A nanobody against Vibrio TusB

TusB is a small bacterial protein of the sulfur relay that modifies transfer RNA, and the target here came from Vibrio.

Target sequence: MLHIIQSQQAIKKALFYIVSSDTILLIEDGVYCASQNHEFYQMVSGKNVFALAEDIDARGLRPYTGNDICCIDYSGFVDLTAKNIASMTWV

Starting nanobody: QVQLQESGGGLVQPGGSLRLSCAASGFTFDIRYMRWYRQAPGEEREFVAFIDRSGGEINYADSVKGRFTISRDNGKNTLYLQMNSLKPEDTAVYFCVAYDAPLIPSWGQGTQVTVSS

A model of the two together, with the target as the first chain:
């Protein structure tokens, strides 16, 4: 399942439902969780985690983004959401 | 249907080198994000390296940076991991992972790397 995390606090709720085979996509303010200096980074580190590059860049987070966080561009995100696939969005 | 097969593992002395390959079939390889993970006995899987669809963005775990190189050949549908300056701590089963839309992981079966004198 794909879990879309739109805010920093949303990861706390989502963790109760994320299993090891699931994928995490950080978007909007959720991308702060990608920063290795952020308190919530440990909640996503080591998982199948991606972040939207445009949201990372808009917040100046590139230098702080953990090496295990894979940034994807907006076209990659649109392609993913255009498919009729099970996802859950956490606000 | 994605199929991934790792190869190139084996026994090597400390300081040696190995090149892992991950052959992909049954899909369009060039639209996939790819990762290498490793897992030592009794431990959780550990991120090793990431490469985007075109090879333009590449990331490594701090423990392998400067020693390992991830690459891909989209013409051959193959992902590579060049491992230099190998240490006993690198001993693990190495897995390649391909991410389909919507970022659903498909895993290979793994290849054993053992670094021992």

The site combined strand residues, including target T23, F50, C70 and I72, with loops around N48, N67 and I85 and a helix bearing L80. Numbering runs sequentially along each chain, without an antibody scheme, and residues belong to the nanobody unless assigned to the target. However plausible they seem, all structures and binding effects described here were computed, and none was measured.

1. The first swap was N59->W in CDR2, where asparagine only grazed target N67 and I69. Computed binding went down, and the variant could not be placed reliably. The large indole may have lacked room beside this target loop.

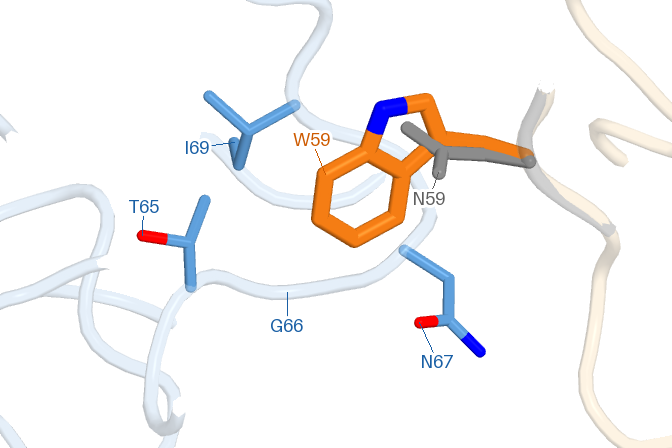
N59->W is overlaid on the earlier pose near target N67 and I69, with the old side chain gray, the new one orange and target residues blue. Only one of the repeated predictions is pictured each time, with dashes for its possible hydrogen bonds; the text follows the consensus of the predictions, so the two can differ.

2. R35->W replaced a CDR1 arginine that hydrogen-bonded to the backbone of target V49 and D68 and lay against target C70. The swap was predicted to weaken binding. The pose became uncertain, probably because tryptophan cannot bridge backbone carbonyls as arginine can.

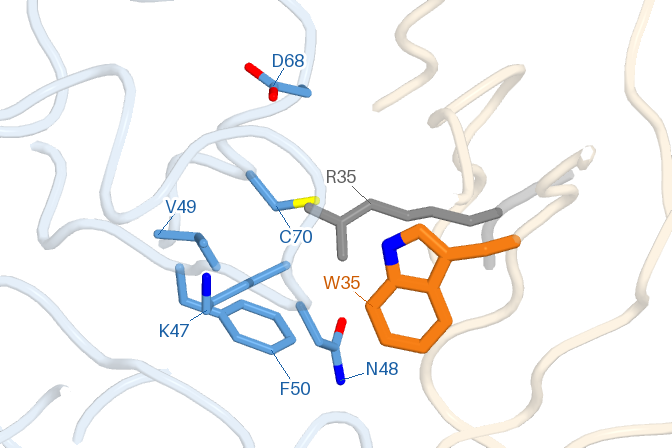
R35->W is shown with target V49, D68 and C70.

3. In CDR2, R53->N was tried on an arginine that formed a salt bridge with target D73. Computed binding fell. No dependable pose emerged, and losing the charge pair may have contributed.

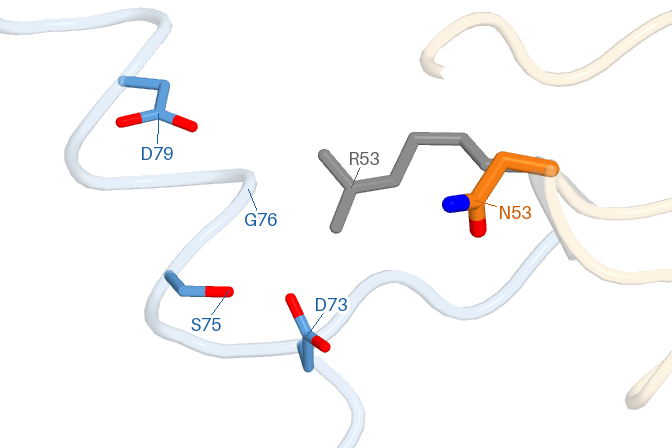
R53->N is overlaid on the earlier pose near target D73 and D79.

4. F50->Y added a hydroxyl to the CDR2 ring resting on target C70. Predicted binding stayed about level, and the swap was not kept. Tyrosine touched both target C70 and I69, while R32 gained a salt bridge with target D79, but these additions brought no evident benefit.

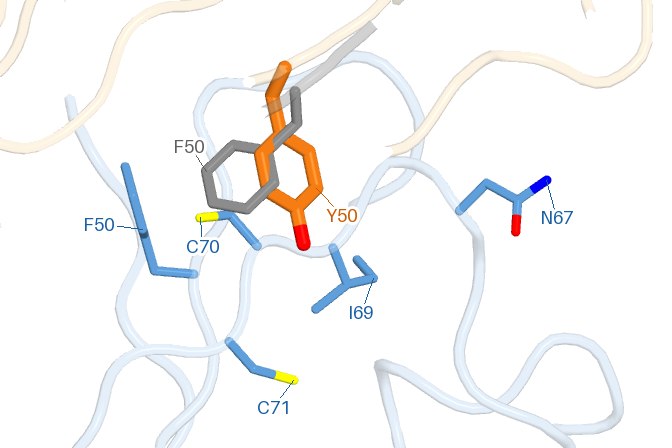
F50->Y is shown with target I69 and C70.

5. L103->W changed a CDR3 leucine that nestled against target T23, F50 and L80, its backbone hydrogen-bonded to that threonine. This was predicted to weaken binding. The model offered no trustworthy arrangement, suggesting that tryptophan was too bulky for the hollow.

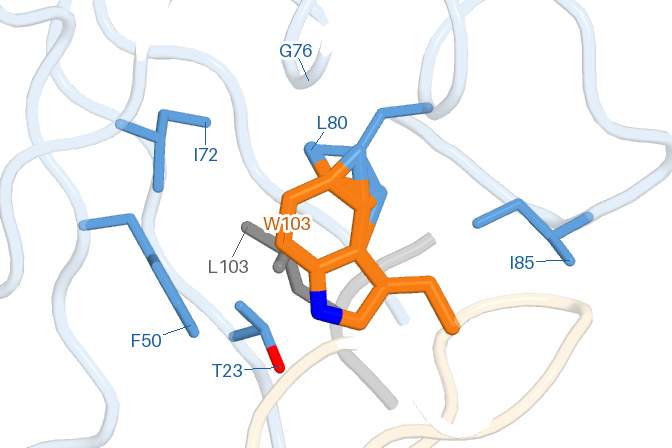
L103->W is shown with target T23, F50 and L80.

6. R35->I put a branched hydrocarbon in place of the arginine bonded to the backbone of target V49 and D68. Computed binding declined, and the pose was doubtful. Isoleucine has no side-chain donor, so those carbonyls presumably lost their partner.

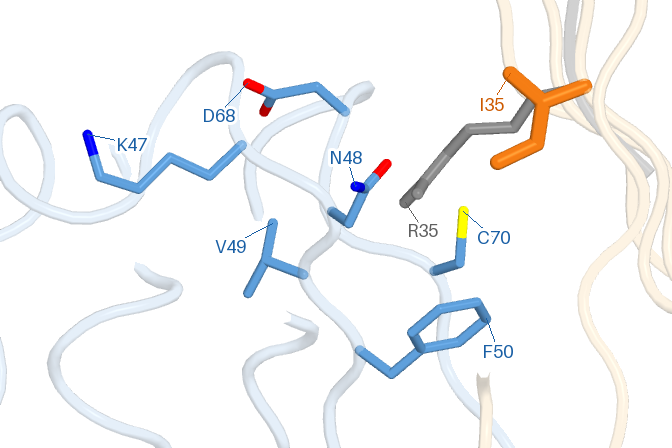
R35->I is overlaid on the earlier pose near target V49, D68 and C70.

7. R53->E reversed the charge paired with target D73. The prediction was for weaker binding, with no settled pose. Glutamate may have been repelled by target D73 and nearby D79.

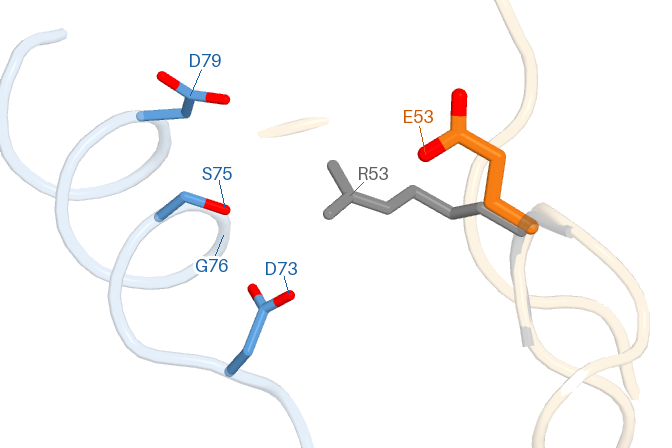
R53->E is overlaid on the earlier pose near target D73 and D79.

8. F50->A/R53->V replaced both the ring on target C70 and the arginine paired with target D73. Together the swaps lowered computed binding and left the docking uncertain. Lost ring contact was a plausible cause, but neither swap was tested alone.

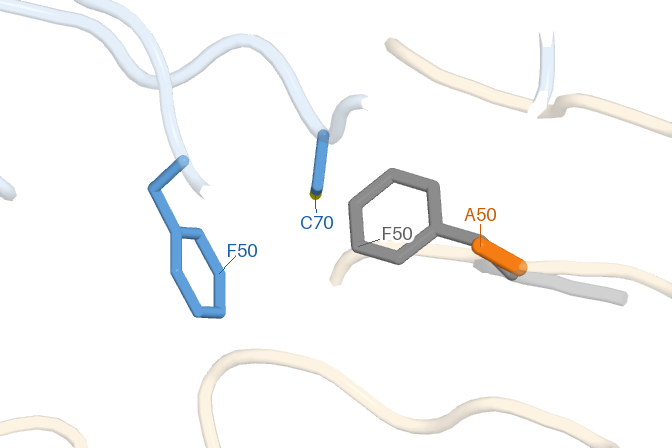
F50->A is shown with target F50 and C70.

9. E57->K reversed a CDR2 charge that formed a salt bridge with target R62. Computed binding was essentially unchanged, and glutamate stayed. The salt bridge may have counted for little, although the variant's unreliable pose made that reading tentative.

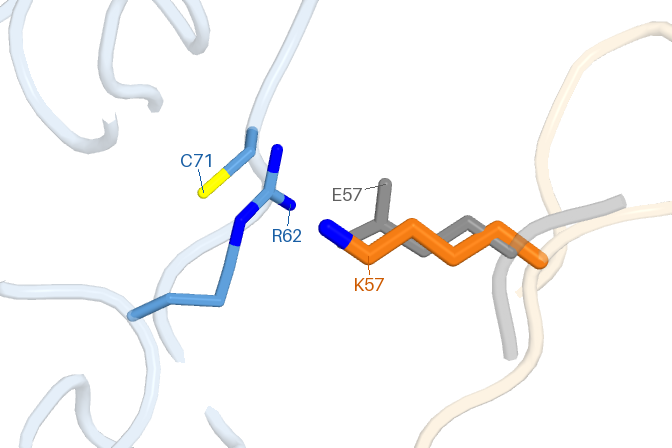
E57->K is shown with target R62 and C71.

10. Y33->G removed the CDR1 side chain lying across target F50 and I72. The swap was predicted to weaken binding. No convincing pose was found, consistent with the loss of an aromatic cover for this nonpolar patch.

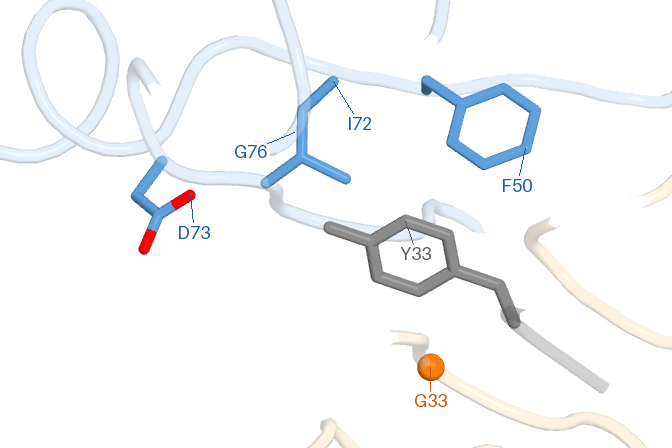
Y33->G is shown with target F50 and I72.

11. P102->L replaced a CDR3 proline that rested on target L80 and I85. Computed binding went up, making this the best design so far. Leucine kept both contacts and added target K83, while L103 reached target I72. A longer, more flexible nonpolar residue probably let the loop fit more closely.

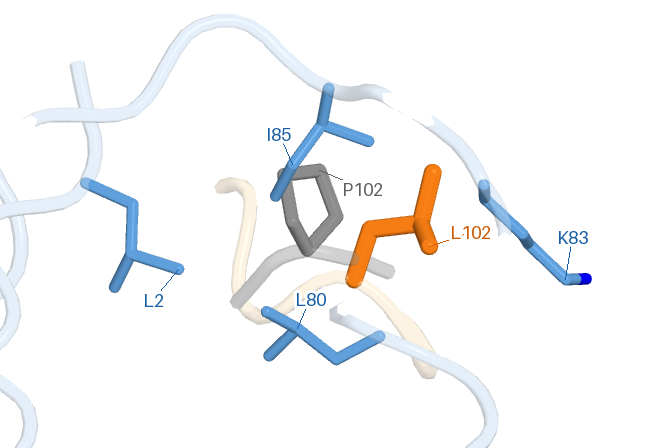
P102->L is shown with target L80, K83 and I85.

12. With L102 in place, R53->L changed an arginine that no longer held any lasting contact with the target. The swap was predicted to strengthen binding and was kept. Leucine made no persistent contact either, so the contacts did not explain the gain. The earlier swaps here had been made while the salt bridge still existed, which may account for the contrast.

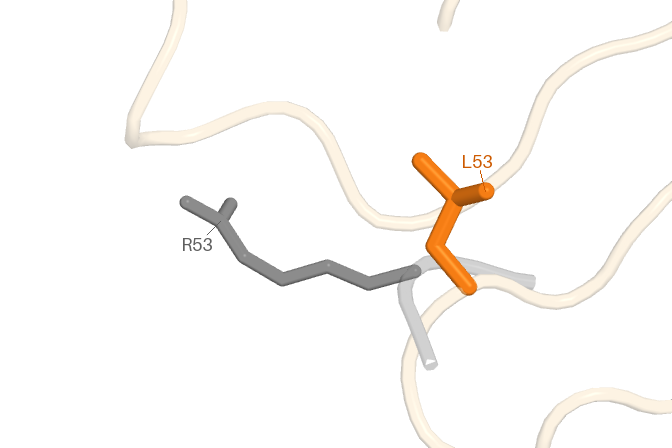
R53->L is shown with no target residue near enough to draw.

13. R35->E placed an acid where arginine still donated hydrogen bonds to the backbone of target V49 and D68. Computed binding dropped steeply, and the pose could not be trusted. Like tryptophan and isoleucine, glutamate could not reproduce those bonds, and its charge probably also repelled the carbonyl oxygens.

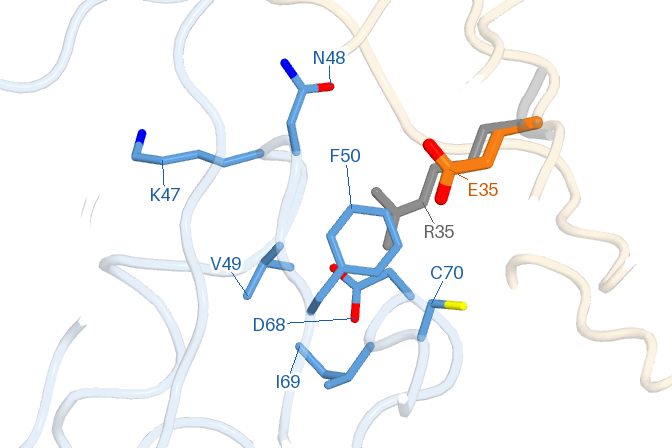
R35->E is overlaid on the earlier pose near target V49 and D68.

14. D52->T altered a CDR2 aspartate that just brushed target C71. Predicted binding rose, and the swap was carried forward. Threonine only skimmed target C70, and L102 lost contact with target L80, so the contacts gave no clear explanation. Removing a charge from the interface edge may have helped.

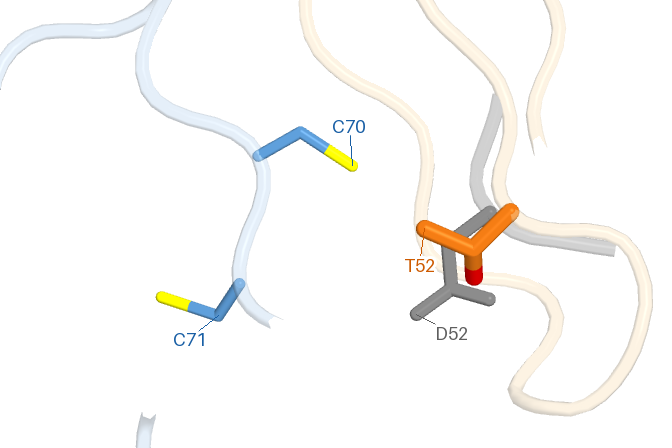
D52->T is shown with target C70 and C71.

15. G55->T/Y99->F changed a CDR2 glycine with no regular target partner and a CDR3 tyrosine that lay against target N48 and F50, hydrogen-bonding to the asparagine. The pair was predicted to strengthen binding and became the best design so far. F99 kept the ring contacts without the hydrogen bond, T55 found no stable partner, and L103 lost target I72. The hydroxyl thus seemed dispensable, but neither swap could be credited separately.

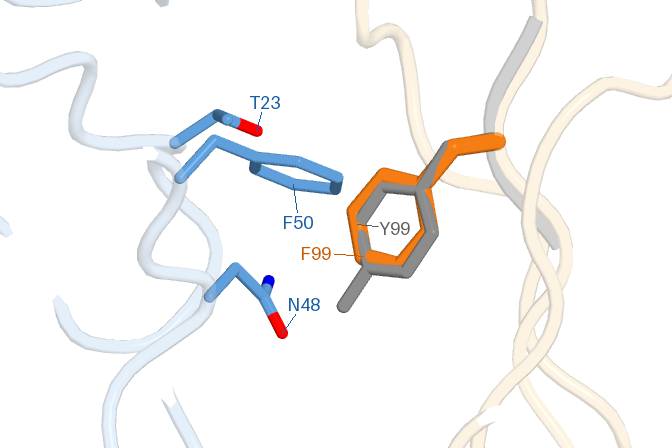
Y99->F is shown with target T23, N48 and F50.

16. Y33->G was tried again, now that tyrosine covered target F50, C70 and I72. Computed binding fell sharply. Glycine held none of these contacts, and L103 lost target L2 and L25. The ring apparently both covered its own patch and helped keep CDR3 seated.

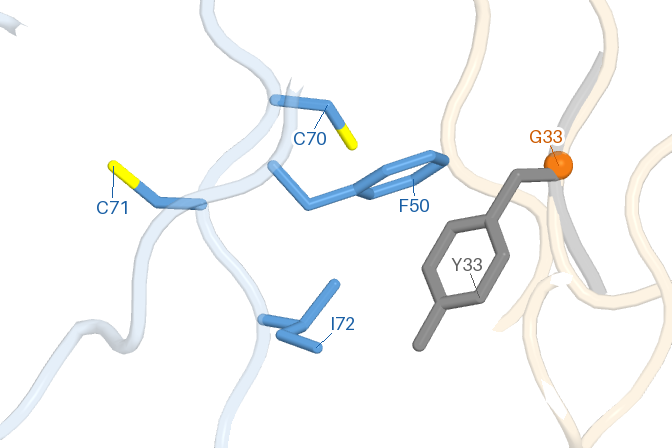
Y33->G is shown with target F50, C70 and I72.

17. P105->L replaced a CDR3 proline that lightly touched target S21, T23 and N48. The swap was predicted to weaken binding greatly. Leucine pressed against target N48, but L103 lost target L2. Proline had probably held the loop in shape, a role that its faint contacts would not reveal.

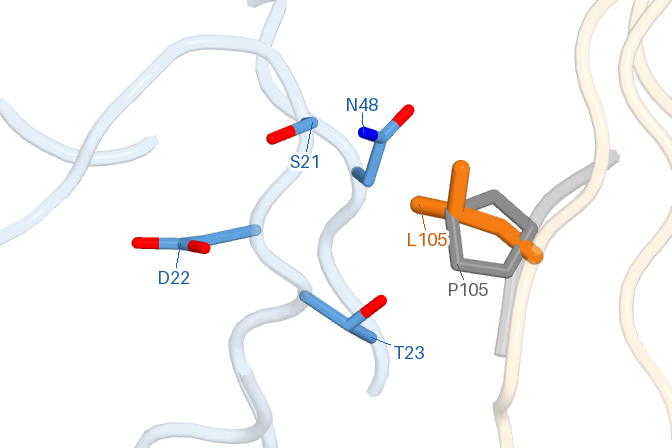
P105->L is shown with target S21, T23 and N48.

18. Y33->M/L103->V changed the tyrosine on target F50, C70 and I72 and the leucine touching target L2, T23, L25, F50 and L80. Computed binding went down by a large margin. M33 missed target I72, and V103 kept the backbone hydrogen bond but fell short of target L2 and L25, although L102 regained target L80. Both replacements probably filled the site less well, but their shares could not be separated.

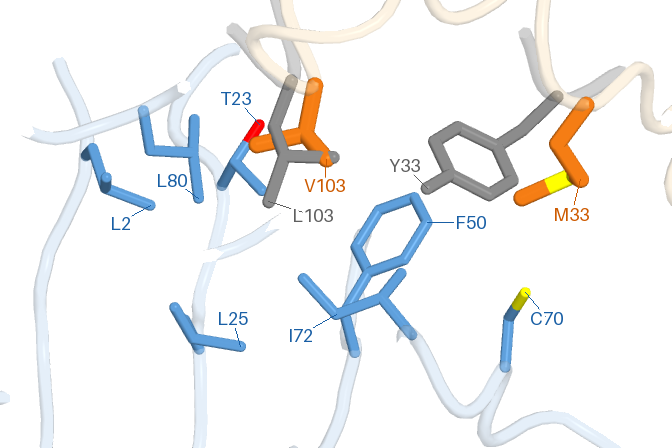
Y33->M/L103->V is shown with target L2, L25, F50 and I72.

The best design overall was design 15, carrying D52->T/R53->L/G55->T/Y99->F/P102->L. It was predicted to bind far more strongly than the starting nanobody, and its modelled interface was confidently placed.

Final nanobody: QVQLQESGGGLVQPGGSLRLSCAASGFTFDIRYMRWYRQAPGEEREFVAFITLSTGEINYADSVKGRFTISRDNGKNTLYLQMNSLKPEDTAVYFCVAFDALLIPSWGQGTQVTVSS

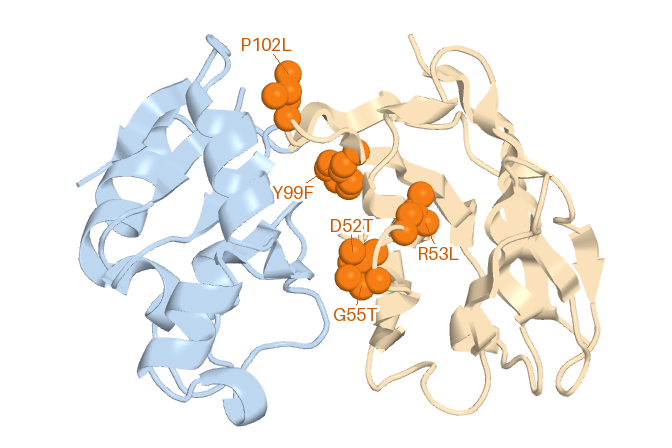
The whole final complex is shown with the target pale blue, the nanobody pale orange and the side chains differing from the start as orange spheres.

The predictions favored a nonpolar center built around target F50. It took an aromatic ring at nanobody position 33, spanning target F50, C70 and I72, and leucine at 103, reaching target L2, T23, L25, F50 and L80. Leucine at 102 suited target K83 and I85, with proline at 105 apparently supporting the loop. Either phenylalanine or tyrosine served at 50 beside target C70, and a ring at 99 covered target N48 and F50.

Among polar contacts, the predictions favored arginine at 35, bonded to the backbone of target V49 and D68. Framework Y37, F47, Y60 and D62 also held the target loops at N48 and N67, but were never varied. The peripheral salt bridges seemed less important, and uncharged residues at 52 and 53 were preferred once L102 was present. The changes to avoid, on these predictions, were replacing R35 or P105, stripping the ring from 33, putting tryptophan at 59 or 103, and shrinking 33 and 103 together.